Engineer: The target is a CdiI immunity protein domain-containing protein from Saccharopolyspora: MRFDSDFEEKVKQAQIKQGWGGALPGPLLVAWESLVEQCECGYGDNFDELMQDFQNRQRIDIVLEDEDLDAHADMARFRECVKSLDDRFKRLQLDEPVFPLEKYPWWESYPLRIGKKGLAEDYLDMFGIRIEIVS

The starting nanobody, numbered sequentially, is: QVQLVESGGGLVQAGGSLRLSCAASGFEGDVIVMHWYRQAPGKEREWVAAIRVDNGATHYADSVKGRFTISRDNAKNTVYLQMNSLKPEDTAVYYCNVFERSMSPGMQSYWGQGTQVTVSS

Analyst: All structures and binding effects here are computed, not measured.

Engineer: The first trial changes binder Arg52 to Phe in CDR2 and Phe99 to Gly in CDR3. Neither has known contacts, since the starting design cannot be placed reliably on the target. Would that be a predicted upgrade for binding?

Analyst: No, more of a wash. The variant has no dependable placement either, so contacts explain nothing. We keep the starting design.

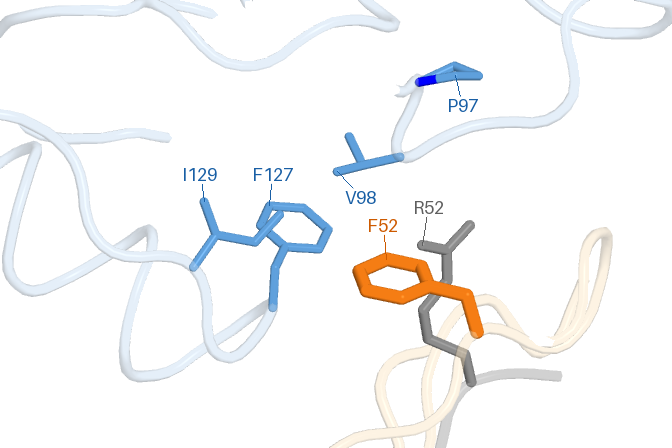
Binder Arg52 to Phe near target Pro97, Val98, Phe127 and Ile129, with the old side chain gray, the new one orange and target residues blue. Each close-up shows one of several predicted models, with close polar atoms joined by dashes; the text goes by what most predictions agree on, which may be fewer bonds.

Engineer: Next is Gly106 to Ser in CDR3, also without known contacts. Should we expect a downgrade?

Analyst: No, essentially a lateral move. Serine restricts the backbone more than glycine, but the predicted complex remains uncertain. The change is dropped.

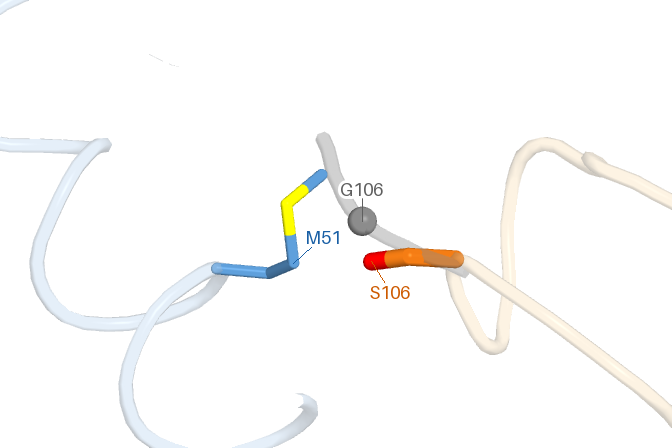
Binder Gly106 to Ser near target Met51.

Engineer: Take Val33 to Thr in CDR1 with Phe99 to Tyr, again from the unplaced starting design. Would that be a step backward?

Analyst: No, a predicted step forward, and the pair becomes the running best. An interface emerges: Thr33 hydrogen-bonds to the backbone of target Met126 and lies against Phe127, while Tyr99 rests on target Asp125 and Met126. Threonine keeps valine's shape but adds a hydroxyl, which may anchor the binder, though this trial cannot separate the changes.

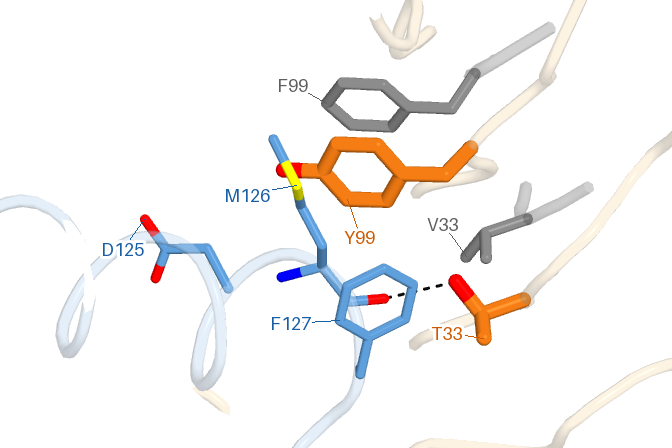
Binder Val33 to Thr and Phe99 to Tyr beside target Asp125, Met126 and Phe127.

Engineer: Binder Arg52 now hydrogen-bonds to the backbone of target Pro97 and touches Val98. Suppose someone swaps Arg52 to Ile. Is that an upgrade?

Analyst: Yes, a large predicted upgrade, and we carry it forward. Ile52 sits against target Val98 and Ile129, while binder Asn55 takes over the bond to Pro97. Binder Asp54 reaches target Pro100, close to Glu102, and binder Met107 leaves target Phe47. This nonpolar patch probably suits a compact hydrocarbon better than a long, charged side chain.

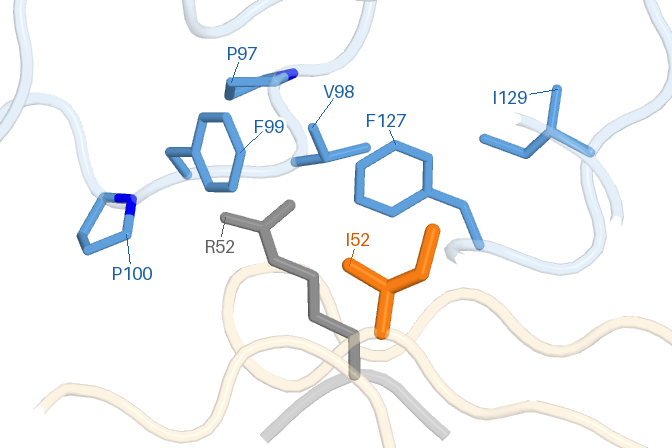
Binder Arg52 to Ile among target Pro97, Val98, Phe127 and Ile129.

Engineer: With that residue on target Val98 and Ile129, should Ile52 to Val be considered a downgrade?

Analyst: No, the prediction is about level. Valine only grazes target Pro97, Val98 and Phe127, so the earlier gain may owe more to removing arginine than to snug packing. Ile52 stays.

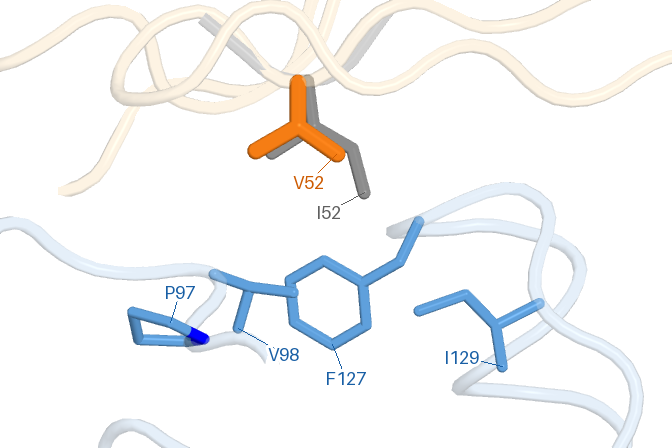
Binder Ile52 to Val near target Pro97, Val98, Phe127 and Ile129.

Engineer: In CDR2, Asp54 touches target Pro100 and lies near Glu102. Would Asp54 to Val set the binder back?

Analyst: No, predicted binding improves, and Val54 joins the running best. It nestles against target Val98, Phe99 and Pro100. The change likely relieves repulsion between negative charges while covering more of this hydrophobic loop.

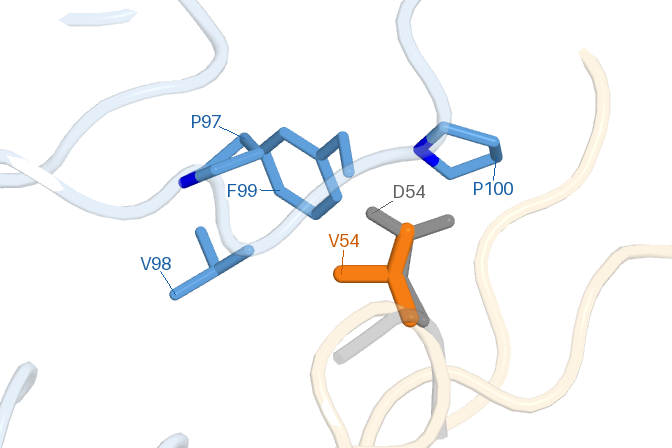
Binder Asp54 to Val beside target Val98, Phe99 and Pro100.

Engineer: Binder Tyr99 rests on target Asp125 and Met126. Suppose we change Tyr99 to Phe. Is that an upgrade?

Analyst: No, a wash in the predictions, so Tyr99 remains. Phenylalanine keeps the same partners. The hydroxyl seems dispensable, which points to Thr33 as the likelier source of the earlier paired gain.

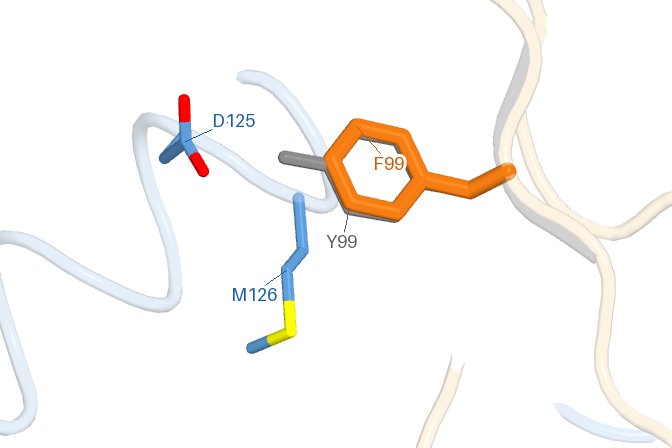
Binder Tyr99 to Phe beside target Asp125 and Met126.

Engineer: Now Thr33 to Met with His35 to Phe, both in CDR1. Thr33 bonds to the backbone of target Met126 and contacts Met126 and Phe127. His35 bonds to the backbone of Asp125 and Met126 and also touches Phe127. Is this a downgrade?

Analyst: Yes, a large predicted downgrade, and the binder no longer has a reliable placement. Neither new side chain can donate a hydrogen bond, so the anchoring probably fails, though we cannot divide the blame. Both are discarded.

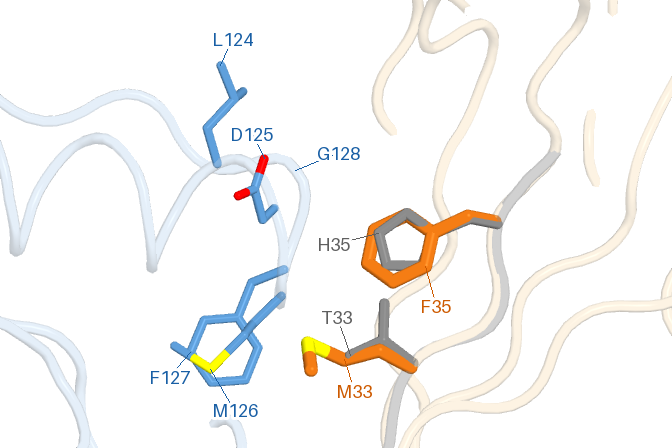
Binder Thr33 to Met and His35 to Phe, laid onto the earlier design's pose, near target Asp125, Met126 and Phe127.

Engineer: In CDR1, Ile32 lies against target Phe99 and Phe127. In CDR3, Arg101 contacts target Phe99 and Tyr104, makes a backbone hydrogen bond to Tyr104 and forms a salt bridge with Glu108. Would Ile32 to Tyr with Arg101 to Phe be a step backward?

Analyst: Yes, predicted binding worsens sharply, and the placement becomes uncertain. Tyrosine may crowd the target's rings, and phenylalanine cannot form the salt bridge. Either could contribute, and neither is kept.

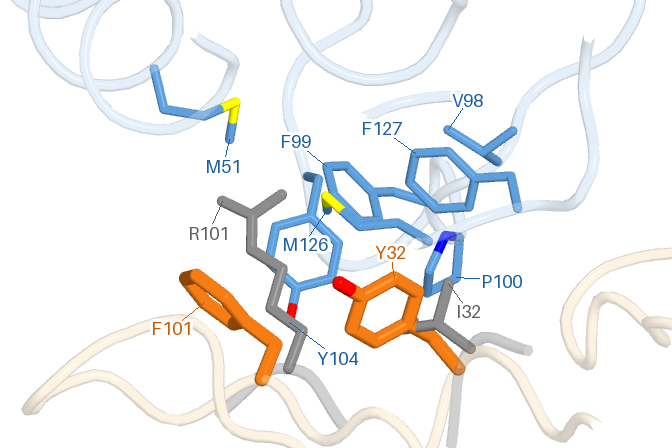
Binder Ile32 to Tyr and Arg101 to Phe near target Phe99, Tyr104 and Phe127.

Engineer: Suppose we make only Arg101 to Phe, at that position facing target Phe99, Tyr104 and Glu108. Is that an upgrade?

Analyst: No, a predicted downgrade, though milder than the pair. Phe101 contacts target Met51, Phe99 and Tyr104, but the salt bridge and backbone bond disappear. Binder Met107 gains target Phe47, while Thr33 loses its packing on Met126 and Pro105 leaves Met51. Nonpolar contact apparently cannot replace the charge pairing, so Arg101 stays. The comparison suggests that Tyr32 adds harm of its own.

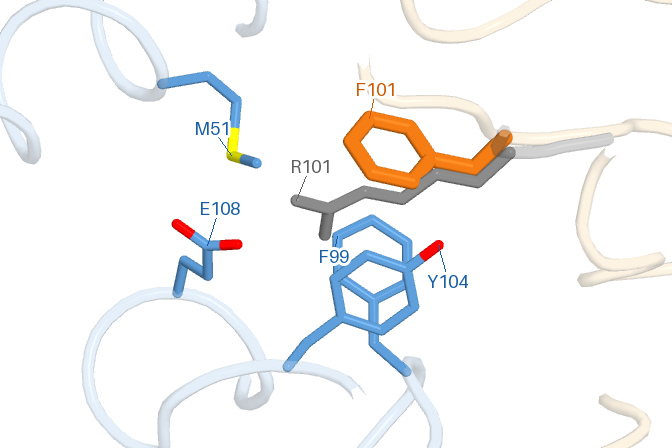
Binder Arg101 to Phe among target Met51, Phe99, Tyr104 and Glu108.

Engineer: His59 in CDR2 lies against target Gly128 and Ile129. Should His59 to Val count as a downgrade?

Analyst: No, a lateral move in predicted binding. Valine just brushes Gly128, and binder Arg101 loses its backbone bond to target Tyr104. Those contacts seem to carry little weight. We retain His59.

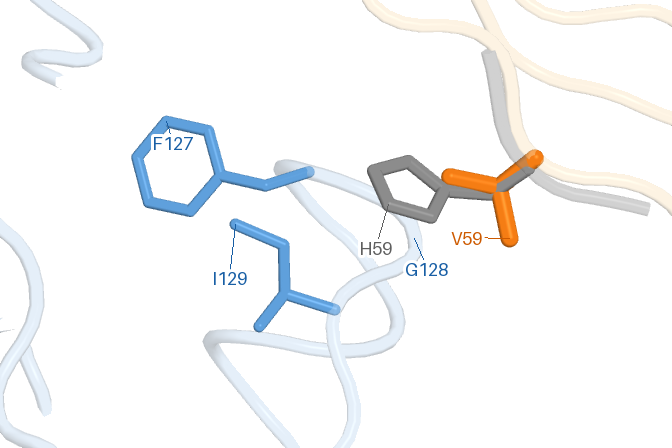
Binder His59 to Val near target Gly128 and Ile129.

Engineer: Thr33 bonds to the backbone of target Met126 and touches Met126 and Phe127. Would Thr33 to Met alone be a step backward?

Analyst: Yes, predicted binding falls steeply, so Thr33 stays. Methionine touches the same target residues but loses the hydrogen bond. Binder Ile32 also slips off target Phe127, and Tyr99 off Asp125. Valine lacks a hydroxyl too and gives no settled complex in the starting design, so a small hydrogen-bond donor appears important here.

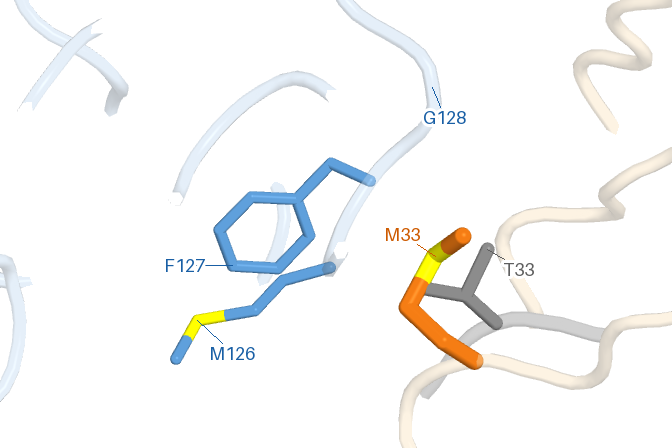
Binder Thr33 to Met beside target Met126, Phe127 and Gly128.

Engineer: Ala50 in CDR2 skims target Phe127 and Gly128, and Pro105 in CDR3 rests on target Met51. Suppose we combine Ala50 to His and Pro105 to Leu. Is that an upgrade?

Analyst: No, a predicted downgrade, and both are dropped. His50 bonds to the backbone of Phe127 and contacts Gly128, but Leu105 finds no lasting partner. Binder Met107 gains target Phe47, while packing is lost between binder Thr33, Ile52 and His59 and target Met126, Ile129 and Gly128, respectively. Histidine may displace its neighbors, or leucine may alter CDR3.

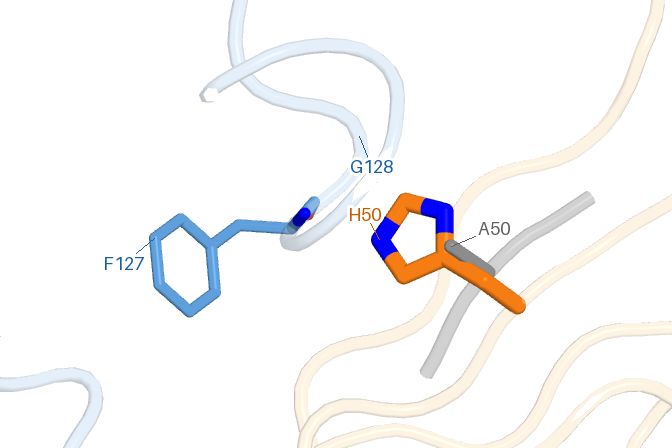
Binder Ala50 to His beside target Phe127 and Gly128.

Engineer: Back to His59, on target Gly128 and Ile129. Is His59 to Lys a downgrade from the running best?

Analyst: No, it is predicted to be about even. Lysine keeps only Gly128. Binder Asn55 switches its hydrogen bond from target Pro97 to Glu96, and Arg101 loses its backbone bond to Tyr104. Position 59 seems tolerant of varied chemistry, and His59 remains.

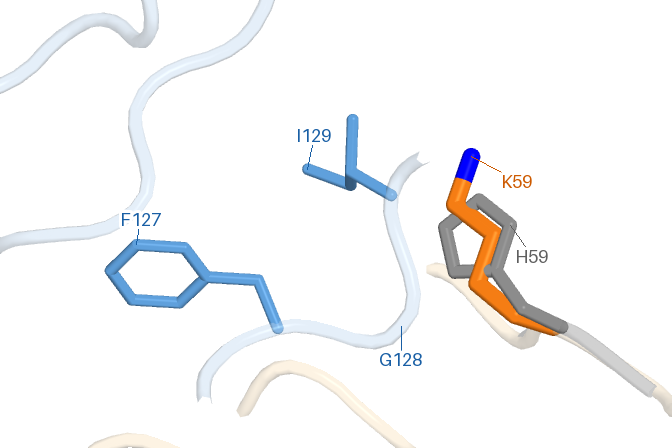
Binder His59 to Lys near target Gly128 and Ile129.

Engineer: Asn55 in CDR2 hydrogen-bonds to the backbone of target Pro97. Would Asn55 to Ser be a step backward?

Analyst: No, more like standing still in the predictions. Serine touches target Glu96 instead, and binder Val54 gains Pro97, while Arg101 again loses its backbone bond. The new packing may compensate, or the lost bonds may matter little. We keep Asn55.

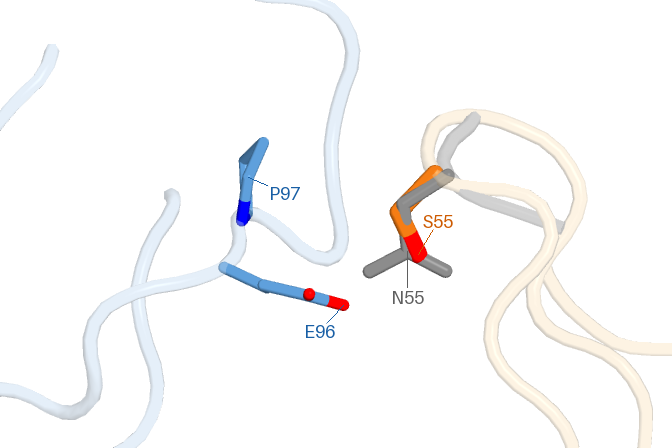
Binder Asn55 to Ser near target Glu96 and Pro97.

Engineer: In CDR3, Tyr99 rests on target Asp125 and Met126, and Met107 on target Phe99, Met126 and Phe127. Suppose we swap Tyr99 to Asn and Met107 to Phe. Is that an upgrade?

Analyst: No, a large predicted downgrade, so neither is adopted. Asn99 bonds to the backbone of Met126. Phe107 contacts target Phe47, Met51, Phe99 and Met126 but not Phe127, and binder Pro105 leaves Met51. The cause could be the missing ring at 99, a rigid ring replacing flexible methionine, or both.

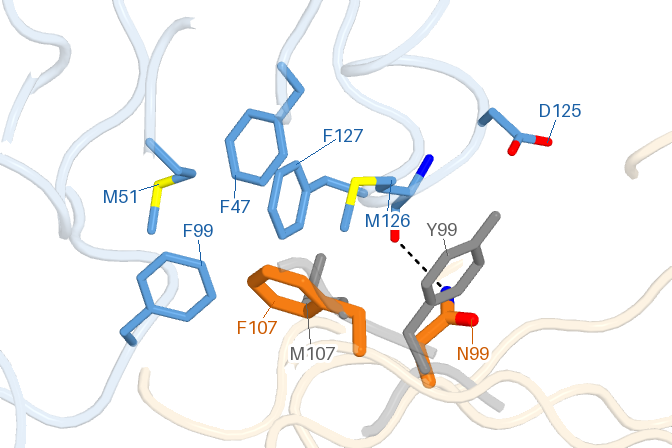
Binder Tyr99 to Asn and Met107 to Phe among target Phe47, Met51, Phe99, Asp125, Met126 and Phe127.

Engineer: Pro105 lies against target Met51. Should we consider Pro105 to Gly a downgrade?

Analyst: No, predicted binding is about unchanged, and Pro105 stays. Glycine has only a glancing contact with Met51, and binder Arg101 loses its backbone bond to Tyr104. Neither proline's rigidity nor its packing appears essential.

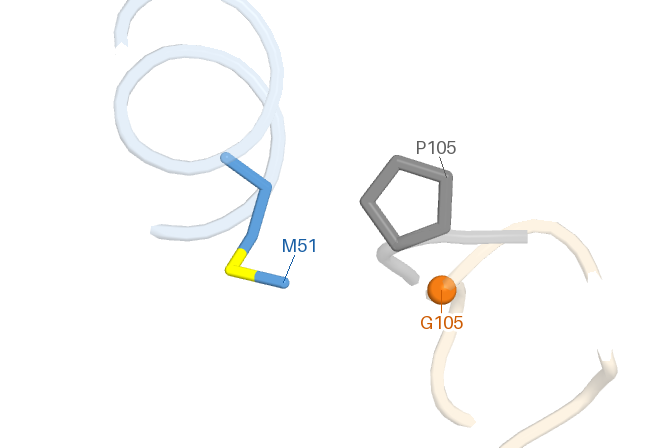
Binder Pro105 to Gly near target Met51.

Engineer: Which design is best overall?

Analyst: The one carrying Val33 to Thr, Arg52 to Ile, Asp54 to Val and Phe99 to Tyr. It has a confident modelled interface and far better predicted binding than the start: QVQLVESGGGLVQAGGSLRLSCAASGFEGDVITMHWYRQAPGKEREWVAAIIVVNGATHYADSVKGRFTISRDNAKNTVYLQMNSLKPEDTAVYYCNVYERSMSPGMQSYWGQGTQVTVSS

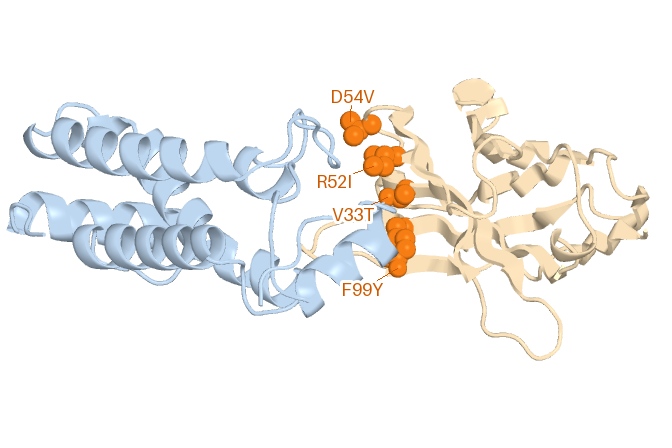
The whole final complex, with the target pale blue, the binder pale orange and side chains that differ from the start as orange spheres.

Engineer: What does this target want from a binder?

Analyst: The predictions favor a small hydrogen-bond donor, Thr33, facing the backbone of target Met126. Binder His35 bonds to the same stretch, though it is never changed alone. They also favor compact nonpolar side chains along target Val98 to Pro100, meaning Ile or Val at binder position 52 and Val at 54, and Arg101 paired with target Glu108.

Either Tyr or Phe serves at binder position 99. Binder Ile32 and Met107 cover target Phe99 and Phe127, and look worth keeping, though the evidence comes from paired changes. Binder positions 55, 59 and 105 tolerate the single changes tried.

The predictions argue against arginine at 52, a negative charge at 54, methionine at 33 and trading the salt bridge at 101 for a ring. Bulkier side chains at 32, 35, 50 and 107 call for caution, since each appears only in a pair that fares worse.